# Side-chain substitutions in a minibinder against a resolvase-like protein

The starting design was an 83-residue helical minibinder, modelled with its first and third helices against a resolvase-like protein from Actinomycetes, or possibly one domain of it.

Target sequence: MPPVTCDPRSPRDTHPRTRCSIRVGLYQRWPTLRESDHLQTYVASQPGWHIALRSSDYASGGTLKRPGLQRILAAARSGDIDVLVVNHLYSLSRRTQHLAFVLSELTSRGVRVVSAADPALDTETAHGLFLVRVVTAVAEIEQTGAVADRRDRRRHEQLSGDESPLAG

Starting design: DSFSLRIVRVLAMLFRALARGVKASELEDIDEKLEEVFKNINEEGLERIIELVREYIEVFGVDEENGRRYIERLRRIYRRVKQ

Co-folded model of the target and the binder:
């Protein structure tokens, strides 16, 4: 049985909500052995942290319908993890609107989000939490600029090579 | 990477520089990235970004003069891109 305390010699019945026993979820999209080793090493370097859930997907970051991501969100809703670690925030989603949703779901349940590749992105800090505000605001710019979004969307479609003769 | 994620990434760089007290005159590495962002947003988008900068200055108490110079630089870059 792994220790659930911040001091491995503390009584095993110590509750995991202390700094001694922090339940970490790891989420990866298109995981590699190198990235997995890096994340495991990162978690091992944090006092009192232990991996309680590893979850991953082999899927595009363009959808929220990823079983591994949904497992993380379910764990957050159930109070089963205290911290989510990802390598980069865009592992959670390639779409800002989805990223804003996921971050909001995690933070509203008290789940700290940390990027191992950029530890300044840590929602326990005021700075990291402000970055969640930034993600949300950018998602709103994308949605509420309907006139600009229509022009930007058509411009992006042309650049992406949607050149079907039927589309014009 | 979607365009909006690129915006998030550039703003994260901007706020990190602001937090470190980097002078607005020393932001050359960020300017080209801001130009790409600003080519694809309208004035409402710019003003929302500026609101974020103002909020950051108030909440974190960064050097207000440098913060104002950041805002002035953002507006100048936007005007240059939209000419």
């Amino acid at each position: 049985m792994p220790p659930v305390t911040c001091d491995p010699r503390s009584p095993r019945d110590t509750h995991p909500r202390t700094r001694c026993s922090i339940r970490v979820g790891l989420y990866q999209r298109w995981p590699t052995l190198r990235e997995s080793d890096h994340l495991q090493t990162y978690v091992a370097s944090q006092p009192g942290w232990h991996i309680a859930l590893r979850s991953s997907d082999y899927a595009s970051g363009g959808t929220l319908k990823r079983p591994g991501l949904q497992r993380i969100l379910a764990a957050a809703r159930s109070g089963d993890i205290d911290v989510l670690v990802v390598n980069h925030l865009y592992s959670l989603s390639r779409r800002t609107q989805h990223l804003a949703f996921v971050l909001s779901e995690l933070t509203s349940r008290g789940v700290r989000v940390v990027s191992a590749a950029d530890p300044a992105l840590d929602t326990e800090t005021a700075h990291g939490l402000f970055l969640v505000r930034v993600v949300t605001a950018v998602a709103e710019i994308e949605q509420t600029g309907a006139v600009a979004d229509r022009r930007d969307r058509r411009r992006h479609e042309q650049l992406s090579g949607d050149e079907s003769p039927l589309a014009g | 990477d979607s365009f909006s994620l690129r915006i998030v990434r550039v703003l994260a760089m901007l706020f990190r520089a602001l937090a470190r007290g980097v002078k607005a005159s020393e932001l050359e590495d960020i300017d080209e990235k801001l130009e790409e962002v600003f080519k694809n947003i309208n004035e409402e988008g710019l003003e929302r970004i500026i609101e974020l900068v103002r909020e950051y200055i108030e909440v974190f108490g960064v050097d207000e003069e440098n913060g104002r110079r950041y805002i002035e630089r953002l507006r100048r870059i936007y005007r240059r891109v939209k000419q």

On the first helix, binder S4 hydrogen-bonded to target T96 and E142, while binder I7, V8, L11 and F15 covered a hydrophobic stripe formed by target F130, V134, V135 and V138. On the third, binder L52, Y56 and F60 gathered around target F130, and binder R48 and E55 formed salt bridges with target E140 and R133, respectively.

All structures and outcomes were computed, and none was measured in the laboratory. Each variant was compared with its parent, the best design up to that point.

## 1. Positions 56 and 60

Substituting Y to I at position 56 and F to V at position 60 made predicted binding much weaker. Both rings had packed against target H127 and F130, with the tyrosine also hydrogen-bonding to H127 and the phenylalanine reaching A126. Isoleucine kept only F130, valine made no lasting contact, and the binder shifted. The shorter, branched side chains probably could not span this patch.

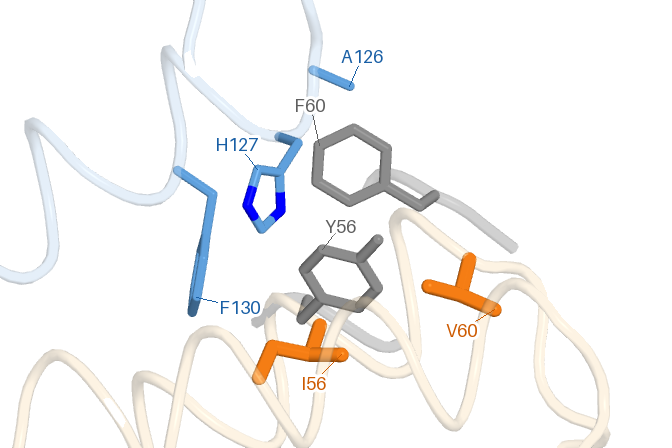
Y to I at position 56 and F to V at position 60 beside target A126, H127 and F130, with old side chains gray, new ones orange and target residues blue. Here and below, any dashes link polar atoms that lie close in one sampled model; the text follows the consensus of the predictions, so the two can differ.

## 2. Positions 8, 9 and 52

Together, V to S at position 8, R to L at position 9 and L to N at position 52 were predicted to destabilize the complex severely. No reliable binding arrangement emerged. Binder V8 had rested on target V135 and V138, and binder L52 on target F130 and A137, whereas binder R9 was peripheral. Making these hydrophobic contact sites polar was a plausible cause.

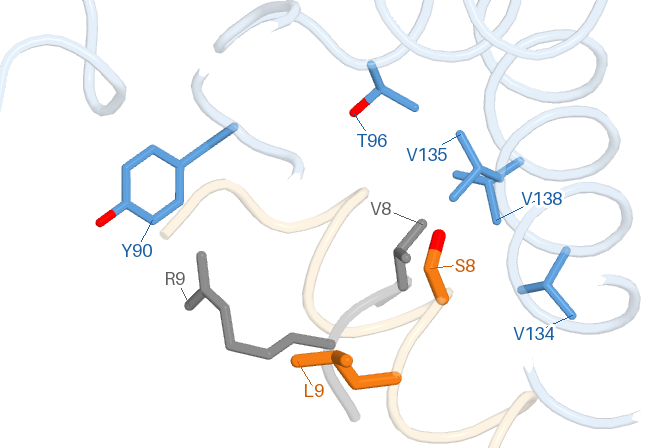
V to S at position 8 and R to L at position 9, with target Y90, V135 and V138.

## 3. Position 4

The predicted effect of S to Q at position 4 was negative. Glutamine kept the hydrogen bond to target E142 and added packing on target V138, but lost serine's hydrogen bond to target T96. The short hydroxyl side chain seemed better suited to reaching both polar partners.

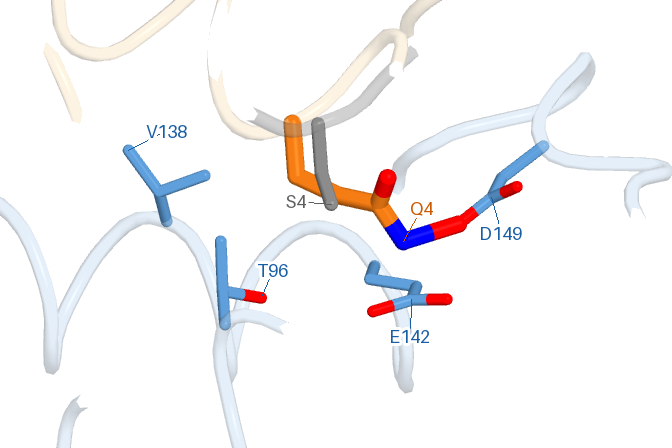
S to Q at position 4, with target T96, V138 and E142.

## 4. Position 4

With S to L at position 4, the modelled interaction got weaker. Leucine packed against target T96 and V138, but its side chain could not hydrogen-bond to target T96 or E142. Hydrophobic contact apparently did not make up for serine's polar bonds.

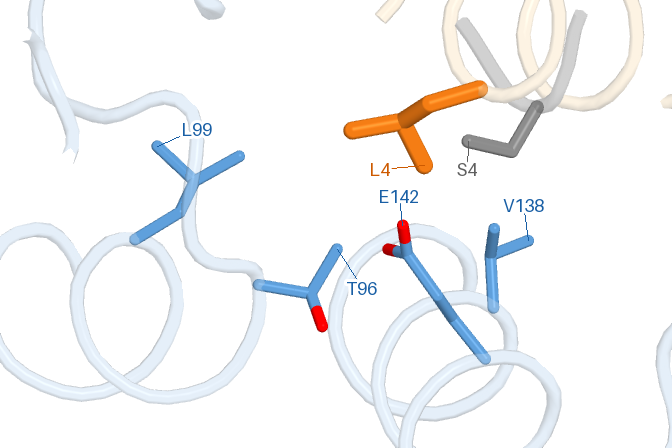
S to L at position 4, with target T96, L99, V138 and E142.

## 5. Positions 12 and 19

The variant carrying A to V at positions 12 and 19 underperformed in silico. Position 12 only grazed target L131 with either residue, and position 19 lost its faint contact with target H127. Elsewhere, binder I49 gained packing on target I141, while binder S4 lost its hydrogen bond to target T96. Any harm may have been indirect, since valine favors helices less than alanine does.

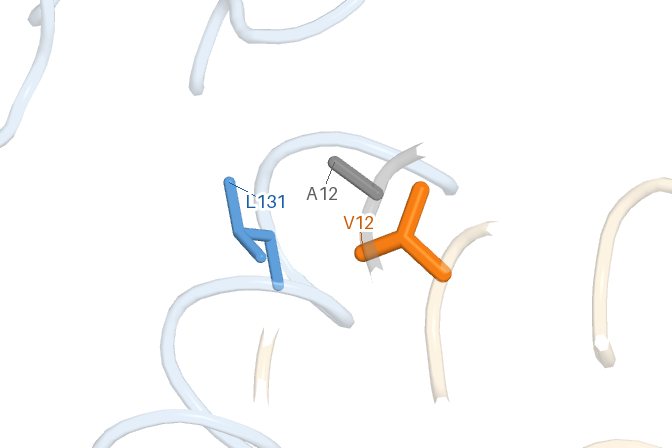
A to V at position 12, with target L131.

## 6. Position 8

Predicted binding was weaker with V to E at position 8. Glutamate formed a hydrogen bond to target Y90 but gave up valine's packing on target V135 and V138. A charged group was probably a poor match for that nonpolar surface, even with a polar partner nearby.

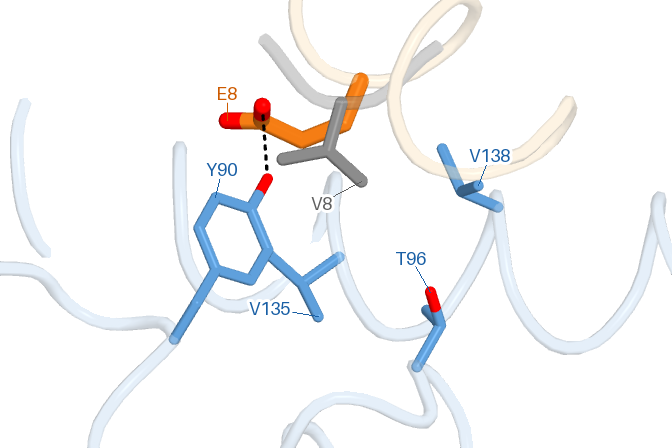
V to E at position 8, with target Y90, V135 and V138.

## 7. Positions 5, 48 and 59

Combining L to V at position 5, R to Q at position 48 and V to Q at position 59 made predicted binding stronger. The binder settled differently, and position 5 moved from target R94 and T96 to target Y90. Binder Q48 replaced the salt bridge to target E140 with a hydrogen bond, and binder Q59 brushed target A126 and F130.

Binder F3, I49 and L52 also gained packing on target A146, I141 and R133, respectively. The new seating may have explained the gain, but no single substitution could be credited. This variant became the parent.

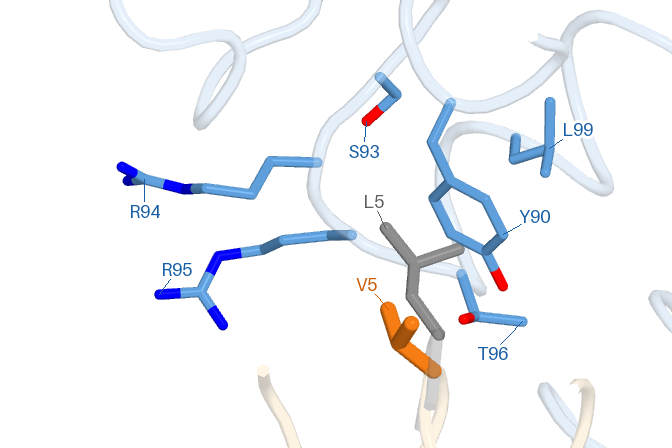
L to V at position 5, with target Y90, R94 and T96.

## 8. Positions 52 and 60

L to K at position 52 with F to H at position 60 had a strongly negative predicted effect. The complex could not be modelled with confidence. Leucine had sat among target F130, R133, V134 and A137, so lysine would have put a positive charge in a largely nonpolar site beside an arginine. Histidine also offered a more polar ring to the patch around target A126.

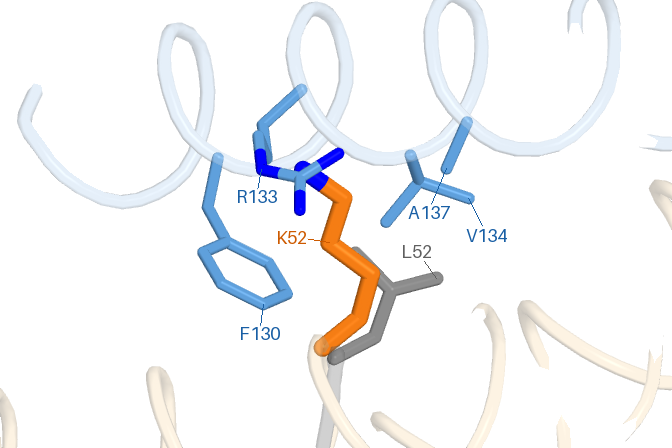
L to K at position 52, with the variant laid onto the parent's pose beside target F130, R133, V134 and A137.

## 9. Positions 15, 41 and 52

The modelled interaction got far weaker with F to V at position 15, I to T at position 41 and L to F at position 52. The binder's placement became uncertain. Binder F15 and L52 had both packed on target F130 and V134, while binder I41 had only skimmed the target. Shrinking one side chain and enlarging the other may have spoiled their shared fit.

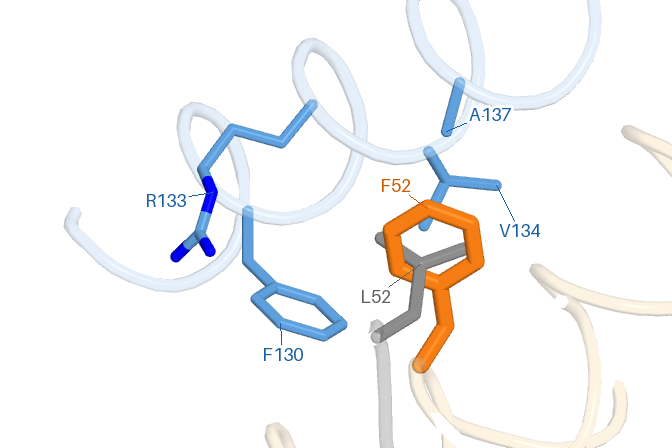
L to F at position 52, with target F130, R133, V134 and A137.

## 10. Positions 4, 44 and 45

S to D at position 4, E to S at position 44 and G to L at position 45 were jointly predicted to destabilize the complex greatly. Aspartate hydrogen-bonded to target T96, but put a negative charge close to target E142, where serine had made a hydrogen bond. Binder S44 had no stable contact. Binder L45 packed on target I141, which binder I49 left as the binder shifted. Charge repulsion and crowding could both have contributed.

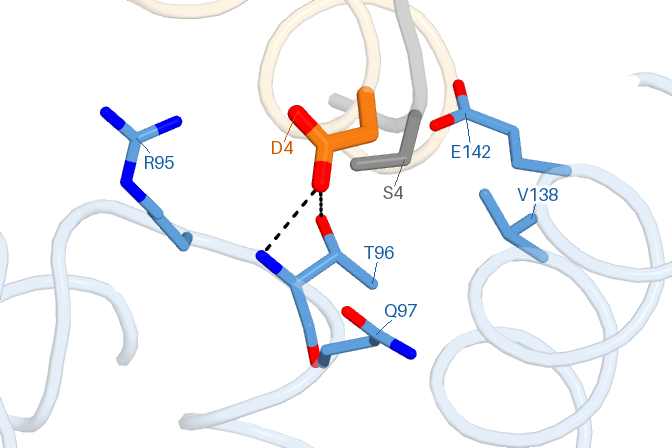
S to D at position 4, with target T96, Q97 and E142.

## 11. Position 40

The variant with N to G at position 40 outperformed its parent in silico. Asparagine had lightly touched the target loop at G145, A146 and V147, and glycine made no steady contact. Binder F3 lost its packing on target A146, and binder Q48 its hydrogen bond to target E140. The contacts did not explain the gain, although glycine may have eased the turn out of the binder's second helix. The substitution was carried forward.

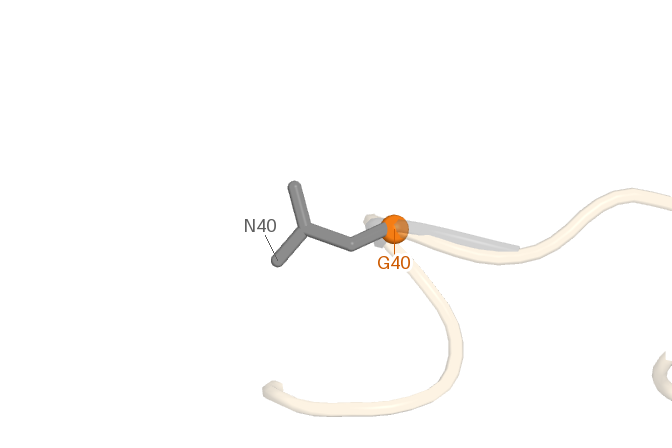
N to G at position 40, with the old binder laid onto the new pose and no target residue close enough to draw.

## 12. Positions 4, 44 and 60

Predicted binding was much weaker after S to L at position 4, E to V at position 44 and F to Y at position 60. No dependable pose was found. Leucine removed the hydroxyl that had bonded to target T96 and E142, a substitution already unfavorable alone. The roles of tyrosine, at the patch around target H127, and of valine, at a position without steady contact, remained unresolved.

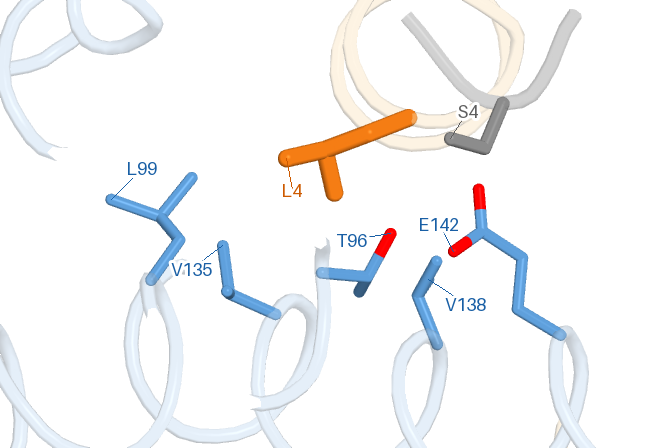
S to L at position 4, with target T96, V138 and E142.

## 13. Positions 7 and 52

Pairing I to V at position 7 with L to F at position 52 gave a large negative predicted effect. Valine still packed on target V138, and phenylalanine kept leucine's contacts with target R133, V134 and A137 while adding F130. These contacts offered no clear explanation. The ring may have fitted less well than leucine, or the smaller valine may have packed more loosely.

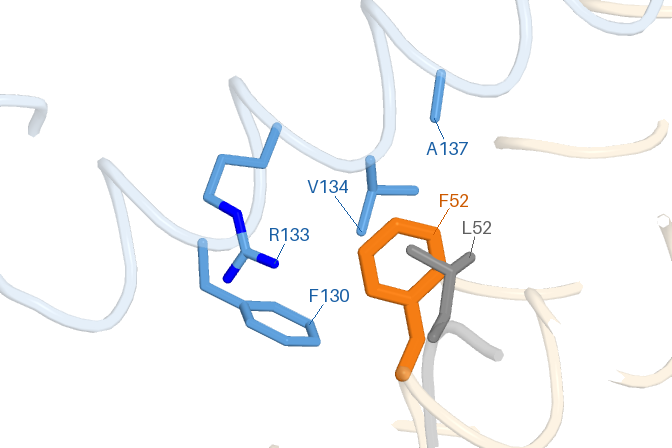
L to F at position 52, with target F130, R133, V134 and A137.

## 14. Positions 3 and 60

F to L at positions 3 and 60 was predicted to stabilize the complex. Binder L3 packed on target V147, whereas phenylalanine had made no steady contact. Binder L60 kept target A126 and H127 but released F130, against which binder Q59 now packed. Binder V8 also gained target Y90. Leucine may have fitted either site better, but the effects were not separated. Both substitutions entered the parent.

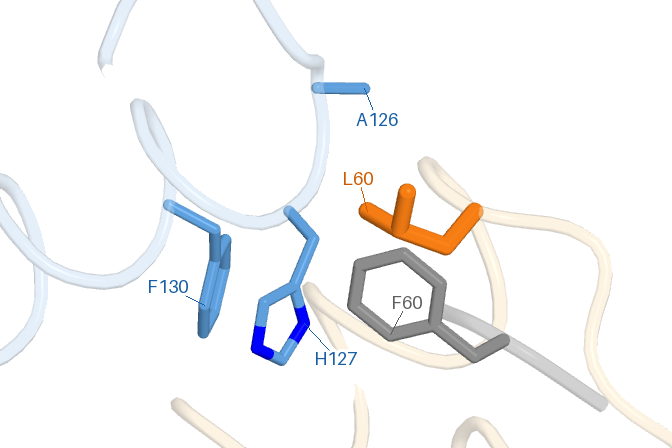
F to L at position 60, with target A126, H127 and F130.

## 15. Positions 1, 40 and 60

With D to A at position 1, G to R at position 40 and L to I at position 60, the variant underperformed badly in silico. Positions 1 and 40 had little contact with the target before or after. Isoleucine kept target A126 but lost H127, and the binder shifted, taking its L52 off target F130. Branching near the backbone at position 60, or the loss of glycine's flexibility, may have been responsible.

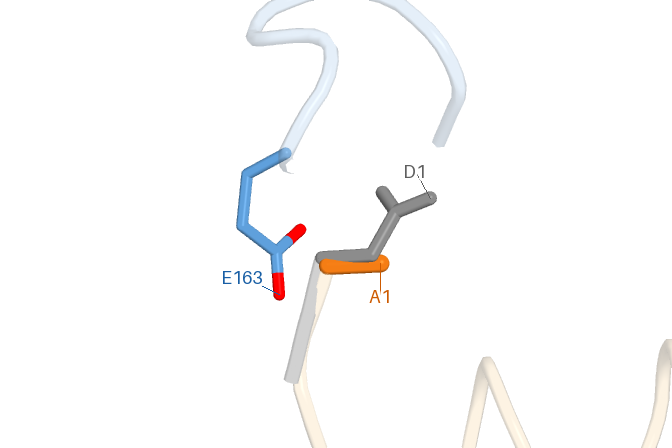
D to A at position 1, with the old binder laid onto the new pose and target E163 drawn.

## 16. Positions 9, 42 and 60

R to F at position 9, N to M at position 42 and L to E at position 60 made the modelled interaction far weaker. Position 9 stayed off the interface, and methionine preserved asparagine's packing and backbone hydrogen bond with target A146. Glutamate, however, barely reached target A126, and both it and binder Y56 lacked the parent's packing on target H127. Lost hydrophobic cover there was the likeliest explanation.

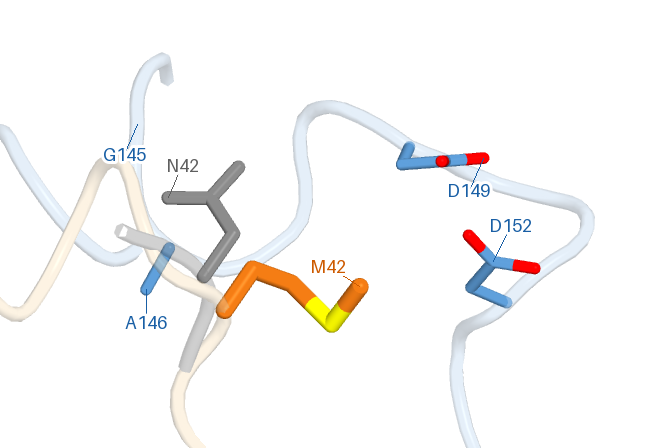
N to M at position 42, with target G145, A146 and D149.

## 17. Positions 16, 48 and 55

The predicted effect of R to Y at position 16, Q to G at position 48 and E to I at position 55 was negative. Binder R16 and E55 had formed salt bridges with target D118 and R133, respectively. Tyrosine instead packed on target A120, and isoleucine on target F130 and R133, while glycine lost glutamine's contact with target I141. Nonpolar packing apparently did not offset these combined losses.

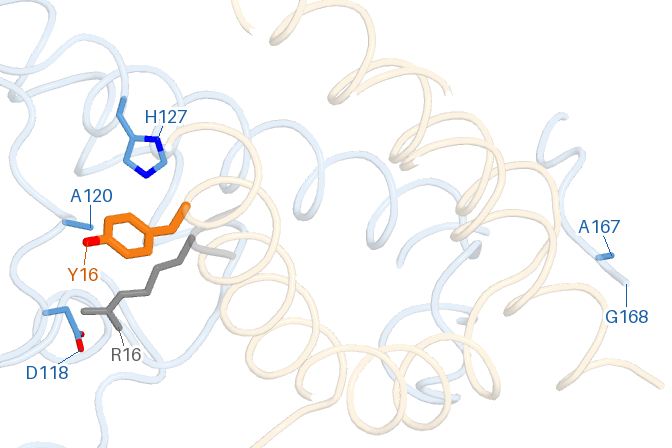
R to Y at position 16, with target D118, A120 and H127.

## The final design and what the target favors

Variant 14 was the best overall, with a confidently modelled interface and much stronger predicted binding than the start. It carried L3, V5, G40, Q48, Q59 and L60, accumulated from variants 7, 11 and 14.

Final design: DSLSVRIVRVLAMLFRALARGVKASELEDIDEKLEEVFKGINEEGLEQIIELVREYIEQLGVDEENGRRYIERLRRIYRRVKQ

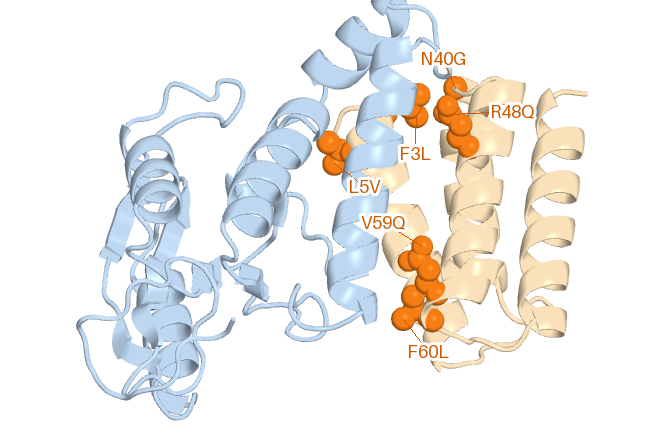
The whole final complex, with the target pale blue, the binder pale orange and side chains that differ from the start as orange spheres.

The predictions favored hydrophobic cover from binder I7, V8, L11, F15 and L52 along the target helix running from F130 to V138. Around target A126 and H127, they favored Y56 for packing and hydrogen bonding, together with leucine at position 60. Binder position 4 did best with a small hydroxyl bridging target T96 and E142. The best design also kept salt bridges from binder R16 and E55 to target D118 and R133, and a flexible glycine at position 40.

The predictions most directly disfavored glutamine or leucine at binder position 4 and glutamate at position 8. Evidence from combined substitutions also argued against an acid near target E142, polar or aromatic residues at binder position 52, and valine, isoleucine or more polar residues at position 60.